# Mutating a minibinder against a carboxymuconolactone decarboxylase-like protein

The binder covered a mostly helical surface, mixing aromatic and aliphatic side chains with glutamines, histidines and charged residues. This surface belonged to a carboxymuconolactone decarboxylase-like domain-containing protein from Pseudomonadota.

Target: MTSHNIHPQKHLPDAIHYLQQVHQYIEQSTLIERSLYHLVLLRASQINQCAFCVKMHIAEALADGETQTRLDRLIVWQHCSDFSVQEKAAFAWVEALTTLQVQTDYEPLRVELLQYFSEAQISALTLLIGMINLWNRIGIAQH

Starting minibinder, 64 residues: MTEQEKLVEVYEEARRSDDPEKRKTAARLEKRFGIKGGVINESFFNKPGTMFLLAFDLRPYLDF

A model of the two together, with the target as the first chain:
Amino acid sequence: MTSHNIHPQKHLPDAIHYLQQVHQYIEQSTLIERSLYHLVLLRASQINQCAFCVKMHIAEALADGETQTRLDRLIVWQHCSDFSVQEKAAFAWVEALTTLQVQTDYEPLRVELLQYFSEAQISALTLLIGMINLWNRIGIAQH
Amino acid sequence: MTEQEKLVEVYEEARRSDDPEKRKTAARLEKRFGIKGGVINESFFNKPGTMFLLAFDLRPYLDF
């Protein structure tokens, strides 16, 4: 019986600490509304299939007042009315920046985001998406 | 038991563990999150993202 779980936080703790500080900076900026923050992290984690991340982001969202109904339907956000047009614009950005398909045209997505968000808010959203994709990969790689 | 309560239990066990790697993990968490006297109170989780970031450090000792 062998399991080769490798934990970067054990071996490179300062690097993990710097990444946590960047994450906390984005959160503390308050450029992203709290409900949207949790849903963005959860949706990216679902796409990347990080089981640990999905569990934690669901728990955090519920603790912060999100409904189970919206969480259950996030995986089909395109086809339900549970989410606002502003939220859907952000989810499309999560999809695009997580899947990174070579043919994706990002300009229409930015145009849609600018209908609802400032450049500073879109920048924070973009960094948050990059950050959760990083955490998803580290989380998956540990098991 | 809530996910927050589970995380507190794992931290408290790690802090008192005979395993020096668990004790090192707990000490690192205390420094990073400003945990005093080995006590995580309810207000600790009021900031979004705190549960996820704490759980990430404790990941080797979590069951999921």
């Amino acid at each position: 019986m062998t399991s080769h779980n490798i934990h970067p936080q054990k071996h490179l703790p300062d690097a993990i600490h710097y990444l946590q500080q960047v994450h906390q900076y984005i959160e503390q900026s308050t450029l992203i509304e709290r409900s949207l923050y949790h849903l963005v992290l959860l949706r990216a984690s679902q796409i990347n299939q990080c089981a640990f991340c999905v569990k934690m982001h669901i728990a955090e969202a519920l603790a912060d007042g999100e409904t189970q109904t919206r969480l259950d339907r996030l995986i089909v956000w395109q086809h339900c009315s549970d989410f606002s047009v502003q939220e859907k614009a952000a989810f499309a950005w999560v999809e695009a920046l997580t899947t990174l398909q070579v043919q994706t045209d990002y300009e229409p997505l930015r145009v849609e985001l600018l209908q609802y968000f400032s450049e500073a808010q879109i920048s924070a959203l973009t960094l948050l998406i990059g950050m959760i994709n990083l955490w998803n990969r580290i989380g998956i790689a540990q098991h | 038991m809530t996910e927050q309560e589970k995380l507190v239990e794992v931290y408290e066990e790690a802090r008192r563990s005979d395993d020096p790697e668990k004790r090192k993990t707990a000490a690192r968490l205390e420094k990073r999150f400003g945990i005093k006297g080995g006590v995580i109170n309810e207000s600790f989780f009021n900031k979004p993202g705190t549960m996820f970031l704490l759980a990430f450090d404790l990941r080797p000792y979590l069951d999921f």

Every structure and effect on binding came from computation, not experiment. Each mutant was made from, and compared with, the best binder so far, called the working design.

## Arg59→Gln + Pro60→His

Binder Arg59 touched target Phe52, Gly139 and His143, while Pro60 lay against target His7. The mutant was a comparable hit to the working design in prediction. Gln59 and His60 hydrogen-bonded to target His143 and Gln9, respectively, but binder Phe56 lost its bond to that glutamine, perhaps cancelling the gain.

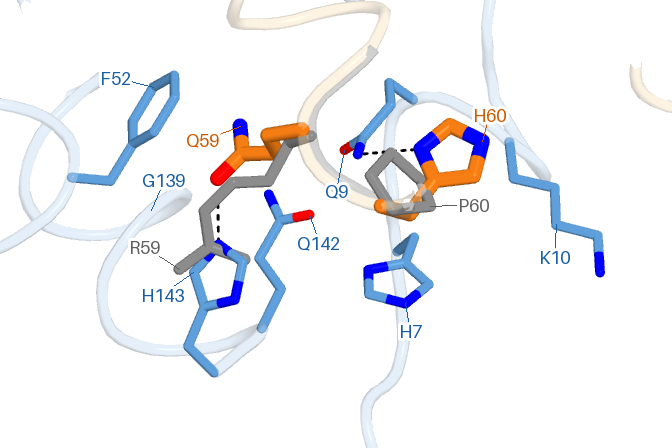
Arg59→Gln + Pro60→His near target His7, Gln9 and His143, with old side chains gray, new ones orange and target residues blue. Only one of the repeated predictions is pictured each time, with dashes for its possible hydrogen bonds; some don't hold up in repeat predictions, and the text doesn't count them.

## Arg59→Ser

Here only Arg59, which hydrogen-bonded to the backbone of target Gly139, changed. Under this mutation, predicted binding was essentially unaffected. Serine still touched target Phe52 and bonded to Gln9, suggesting that a long, charged side chain was optional here.

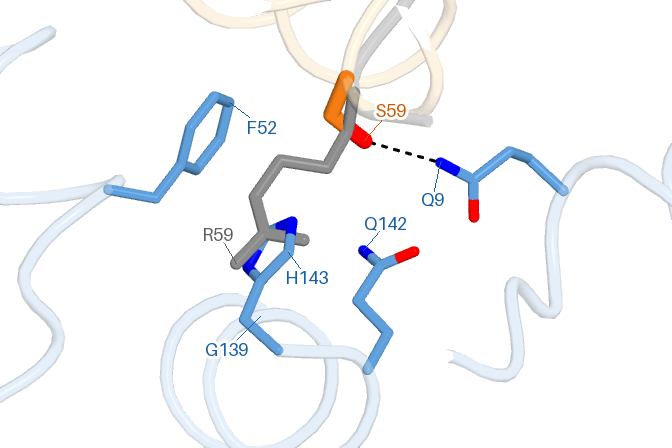
Arg59→Ser near target Gln9, Phe52 and Gly139.

## Glu3→Arg + Leu53→Ile

Binder Glu3 touched target Ala59, and Leu53 nestled against target His23, Gln24 and Trp135. Computed affinity worsened. No reliable pose emerged; arginine may have repelled target Lys55, or β-branched isoleucine may have fitted the helix poorly.

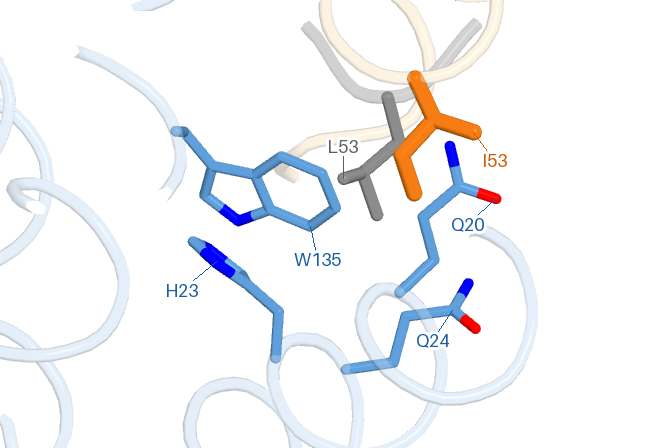
Leu53→Ile near target His23, Gln24 and Trp135.

## Phe52→Gln + Ala55→Val

Binder Phe52 sat among target Cys53, Met56, His57 and Trp135, while Ala55 met the target's own Phe52 and Met56. With both mutations in place, modelled binding fell. The pose was uncertain, but lost aromatic packing or crowding by valine could have been responsible.

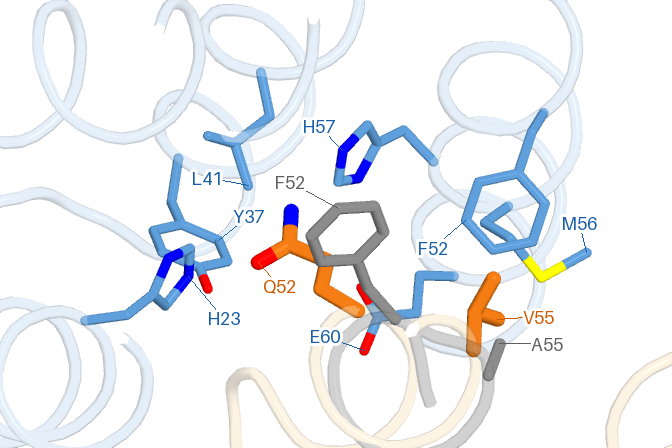
Phe52→Gln + Ala55→Val, laid onto the earlier pose, near target Phe52, Met56 and His57.

## Thr50→Ala + Met51→Leu

Both binder residues hydrogen-bonded to target Glu60 through their backbones, and Met51 also rested on target Ala59 and Glu60. The mutant was predicted to bind comparably to the working design. Backbone bonds can survive side-chain changes, though no trustworthy pose confirmed that here.

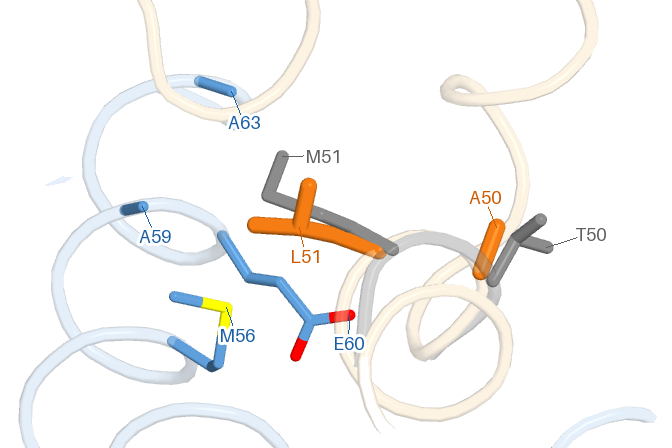
Thr50→Ala + Met51→Leu near target Ala59 and Glu60.

## Thr25→Ala

Thr25, in the binder's second helix, had no consistent target contact. Under Thr25→Ala, expected binding was about the same. Alanine made none either, and contacts gained elsewhere brought no evident benefit. The starting sequence remained the working design.

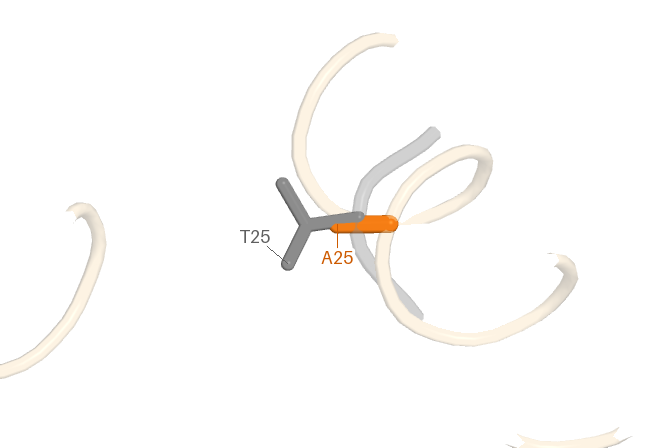
Thr25→Ala, with no target residue close enough to draw.

## Lys31→Glu + Gly49→Ser

Binder Lys31 lacked a regular target partner, while Gly49, opening the fourth helix, bonded through its backbone to target Glu60. Predicted affinity improved, and both mutations were carried forward. Ser49 touched and hydrogen-bonded to target Glu27, while the backbone bonds from binder positions 49–51 to Glu60 disappeared. Glu31 found no partner, so the serine hydroxyl was the likelier contributor, although it was not tested alone.

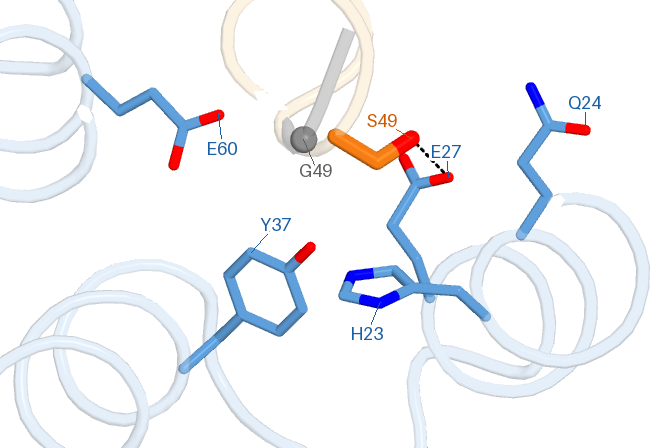
Gly49→Ser near target Glu27, Tyr37 and Glu60.

## Ala55→Lys + Leu62→Met

Binder Ala55 faced target Phe52 and Met56, and Leu62 grazed that same phenylalanine. With this pair in place, computed binding fell sharply. No dependable pose resulted, but a long, charged lysine plausibly suited alanine's nonpolar surroundings badly.

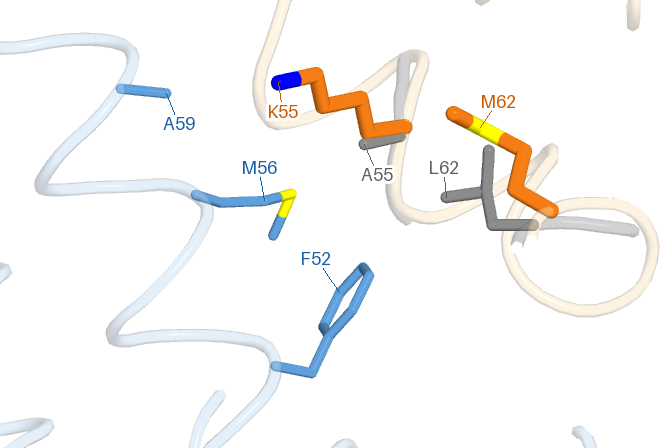
Ala55→Lys + Leu62→Met near target Phe52 and Met56.

## Arg28→Thr + Phe52→Asn

Binder Arg28 leaned on target Pro13, and binder Phe52 occupied the patch around target Met56 and Trp135. The mutant was a far weaker predicted hit. Its placement was unresolved, though this second polar replacement of Phe52 again suggested that the ring mattered.

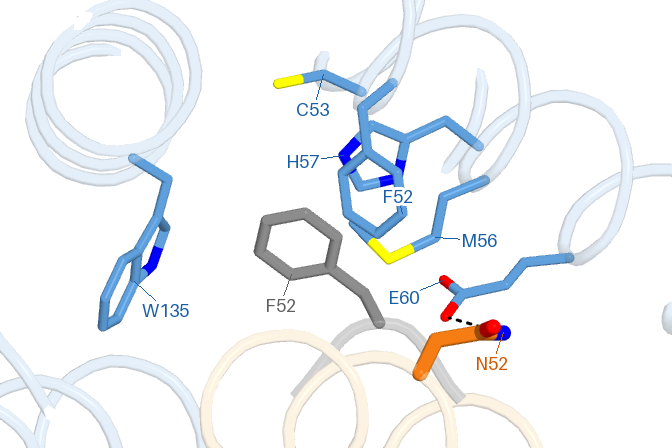
Phe52→Asn near target Met56, His57 and Trp135.

## Ser49→Gly + Leu53→Asp

Binder Ser49 bonded to target Glu27, while Leu53 contacted target Gln20, His23, Gln24 and Trp135. Under these mutations, modelled binding was worse. Glycine returned to target Glu60, and aspartate kept only Gln20. Losing the hydroxyl and leucine's nonpolar surface may both have hurt.

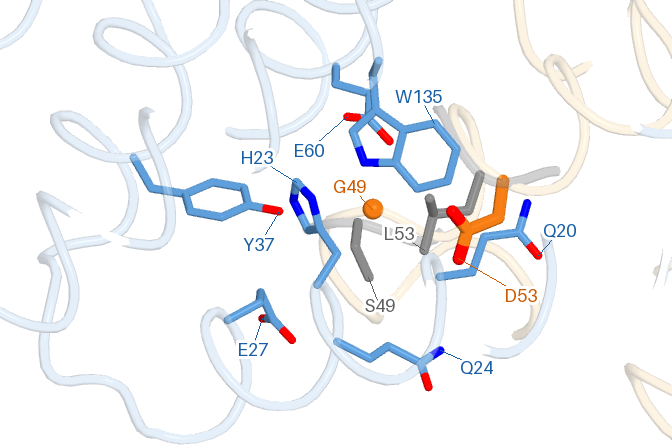
Ser49→Gly + Leu53→Asp near target Gln20, Glu27 and Trp135.

## Glu3→Val

Glu3, in the binder's first helix, rested on target Ala59. Computed affinity improved, and valine joined the working design. It touched target Met56 as well as Ala59, and binder Met51 and Phe64 also gained contact with that methionine. A compact hydrophobic side chain probably matched this nonpolar patch better than a carboxylate.

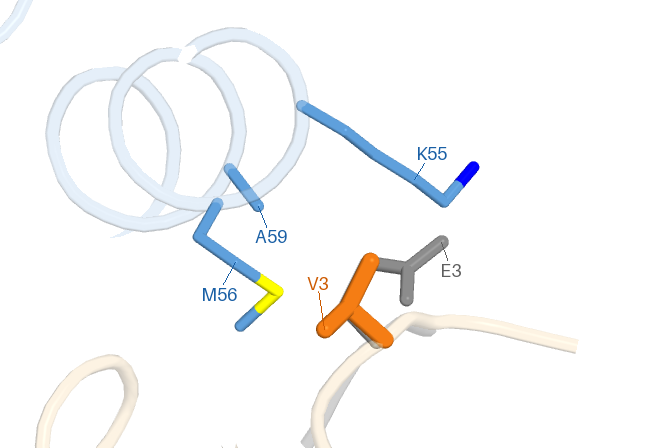
Glu3→Val near target Lys55, Met56 and Ala59.

## Glu21→Leu + Pro48→Lys

Binder Glu21 had no lasting contact by this stage, whereas loop residue Pro48 fitted against target Glu27, Arg34 and Tyr37. With both replaced, predicted binding fell steeply. Leu21 found no partner, Lys48 only brushed target Gln28, and binder Asn46 lost its backbone bond to target Arg34. Proline's rigid ring may have both filled the site and shaped the loop.

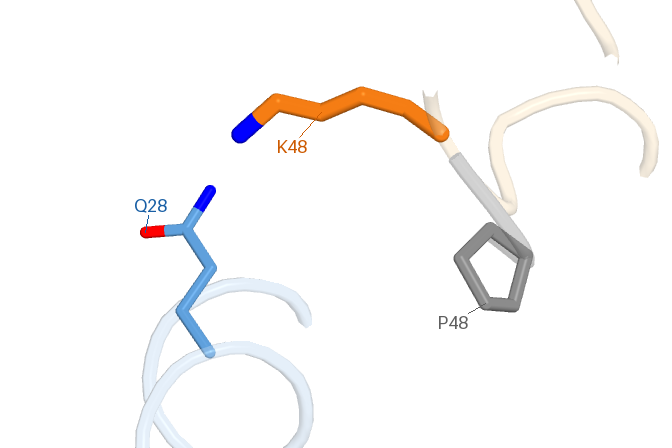
Pro48→Lys near target Gln28, with the old binder laid onto the new pose.

## Phe56→Ser

Binder Phe56 lay against target Trp135 and Ile138, its backbone bonded to target Gln9. The mutant was a weaker hit in the model. Serine kept the backbone bond and added one to target Gln20, which apparently could not make up for the lost aromatic packing.

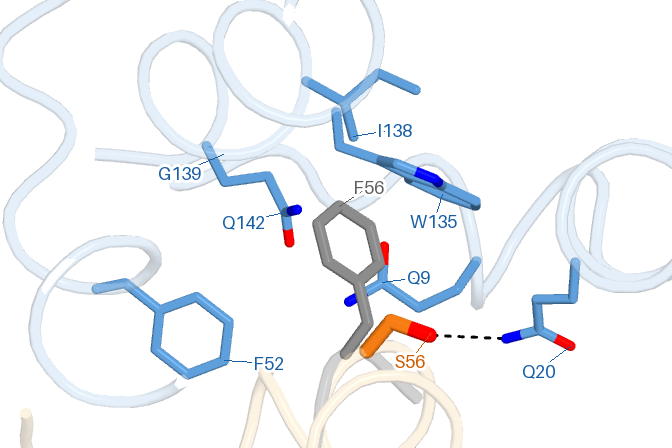
Phe56→Ser near target Gln20, Trp135 and Ile138.

## Pro48→Arg + Ala55→Met

Binder Pro48 met target Glu27, Arg34 and Tyr37, and Ala55 met target Phe52 and Met56. Under this pair, expected binding was much worse. Arginine held no stable contact. Methionine kept alanine's partners, but binder Phe64 lost target Phe52, so crowding may have compounded the loss of proline.

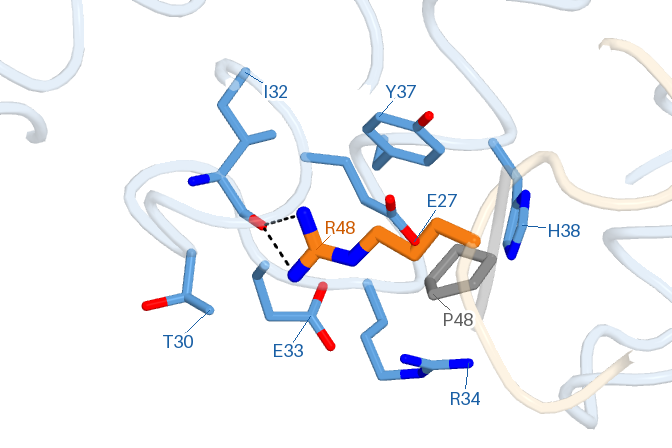
Pro48→Arg near target Glu27, Arg34 and Tyr37.

## Phe33→Leu + Leu62→Gln

Binder Phe33 and Leu62 only skimmed target Gln24 and Phe52, respectively. Predicted affinity worsened greatly. Neither replacement engaged the target, and contacts shifted elsewhere, but these changes did not readily explain so large a drop.

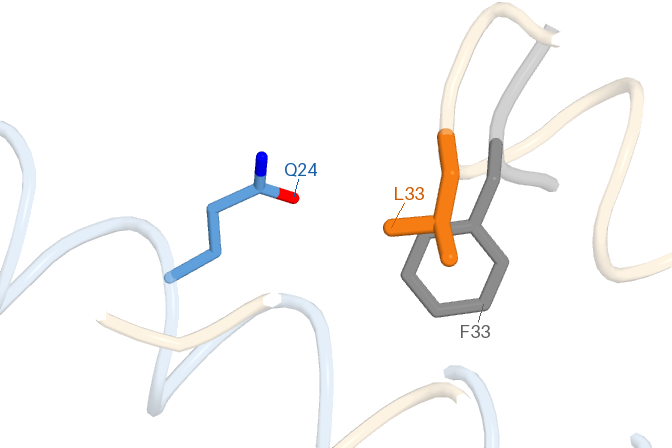
Phe33→Leu near target Gln24.

## Pro48→Ile + Asp57→Leu

Binder Pro48 bridged target Glu27, Arg34 and Tyr37, while Asp57 hydrogen-bonded to target Gln20. With these mutations in place, modelled binding fell a long way. Isoleucine retained only Glu27, and leucine's side chain could not hydrogen-bond. Hydrophobicity alone seemed a poor substitute for proline's shape, though either mutation could have caused the decline.

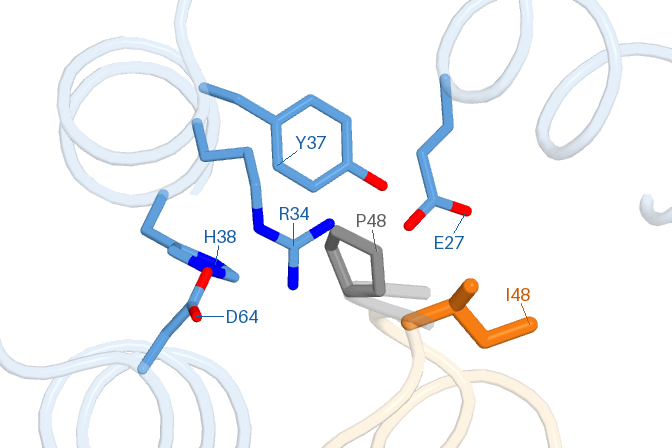
Pro48→Ile near target Glu27, Arg34 and Tyr37.

## Phe44→Val + Lys47→Arg

Binder Phe44 made no persistent contact, and loop residue Lys47 just reached target Glu27 and Gln28. The mutant was a stronger predicted hit and became the working design. Arg47 formed a salt bridge with target Glu27, despite lying near the positive target Arg34. Val44 stayed out of contact, making the bridge a plausible, though unisolated, cause.

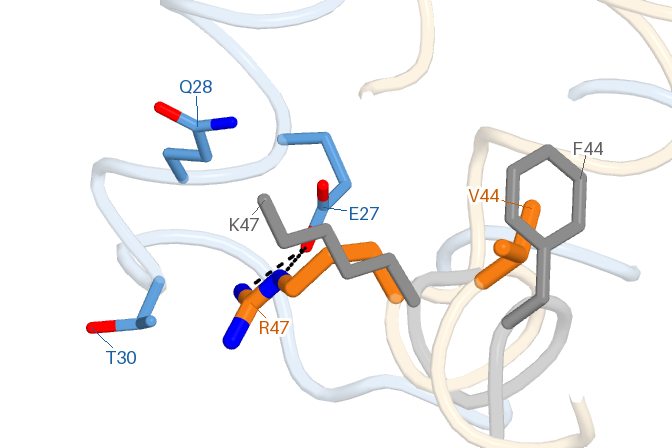
Phe44→Val + Lys47→Arg with target Glu27, Gln28 and Thr30.

## Val3→Tyr + Phe56→Met

Binder Val3 touched target Met56 and Ala59, while Phe56 spanned target Gln9, Trp135, Ile138 and Gly139. Under these mutations, computed binding was far worse. Tyrosine kept valine's partners and added target Lys55, but methionine packed only against Trp135, and binder Ser49 lost target Glu27. The missing ring likely contributed, and tyrosine's bulk may have too.

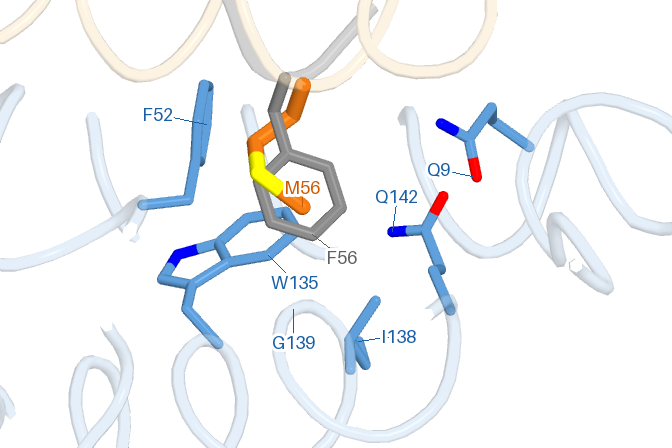
Phe56→Met near target Gln9, Trp135 and Ile138.

## Phe52→Tyr + Phe56→Ser

Both binder phenylalanines pressed against target Trp135. Expected affinity worsened severely, and no convincing pose was found. Serine had already been unfavorable alone, so tyrosine's share remained unknown.

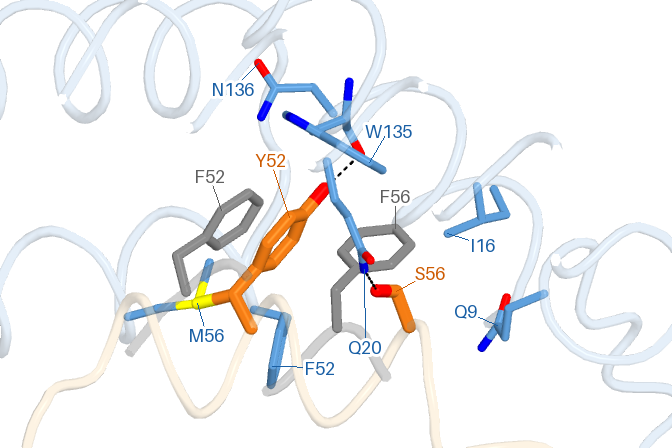
Phe52→Tyr + Phe56→Ser near target Gln9, Met56 and Trp135.

## The final design and the target's preferences

The best design carried Glu3→Val + Lys31→Glu + Phe44→Val + Lys47→Arg + Gly49→Ser. It was predicted to bind far better than the start, with a confidently modelled interface.

Final sequence: MTVQEKLVEVYEEARRSDDPEKRKTAARLEERFGIKGGVINESVFNRPSTMFLLAFDLRPYLDF

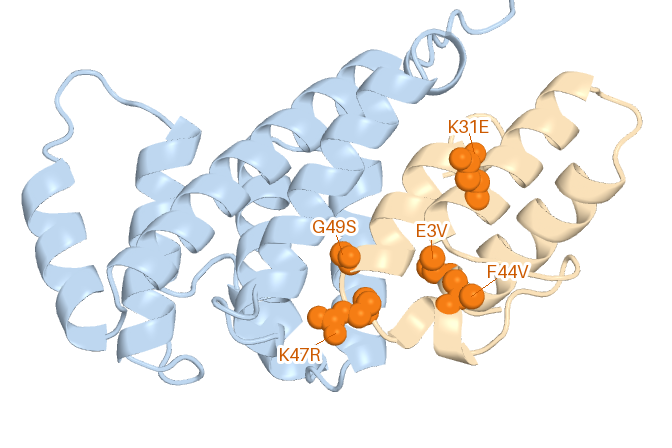
The final complex, with the target pale blue, the binder pale orange and mutated side chains as orange spheres.

The predictions favored a nonpolar face on the binder's fourth helix: Phe52, Leu53 and Phe56 around target Trp135, and a small Ala55 against target Phe52 and Met56. Around it, they favored a compact hydrophobic residue at binder position 3, proline at 48, Arg47 and Ser49 as partners for target Glu27, and Asp57 for target Gln20. Of these preferences, only Val3 and Phe56 rested on single mutations.

Binder positions 25, 50, 51, 59 and 60 tolerated the replacements tried. The predictions disfavored mutants that made the nonpolar face polar, enlarged Ala55 or removed Pro48. They also argued for caution at binder Phe33 and Leu62, however slight their contact with the target.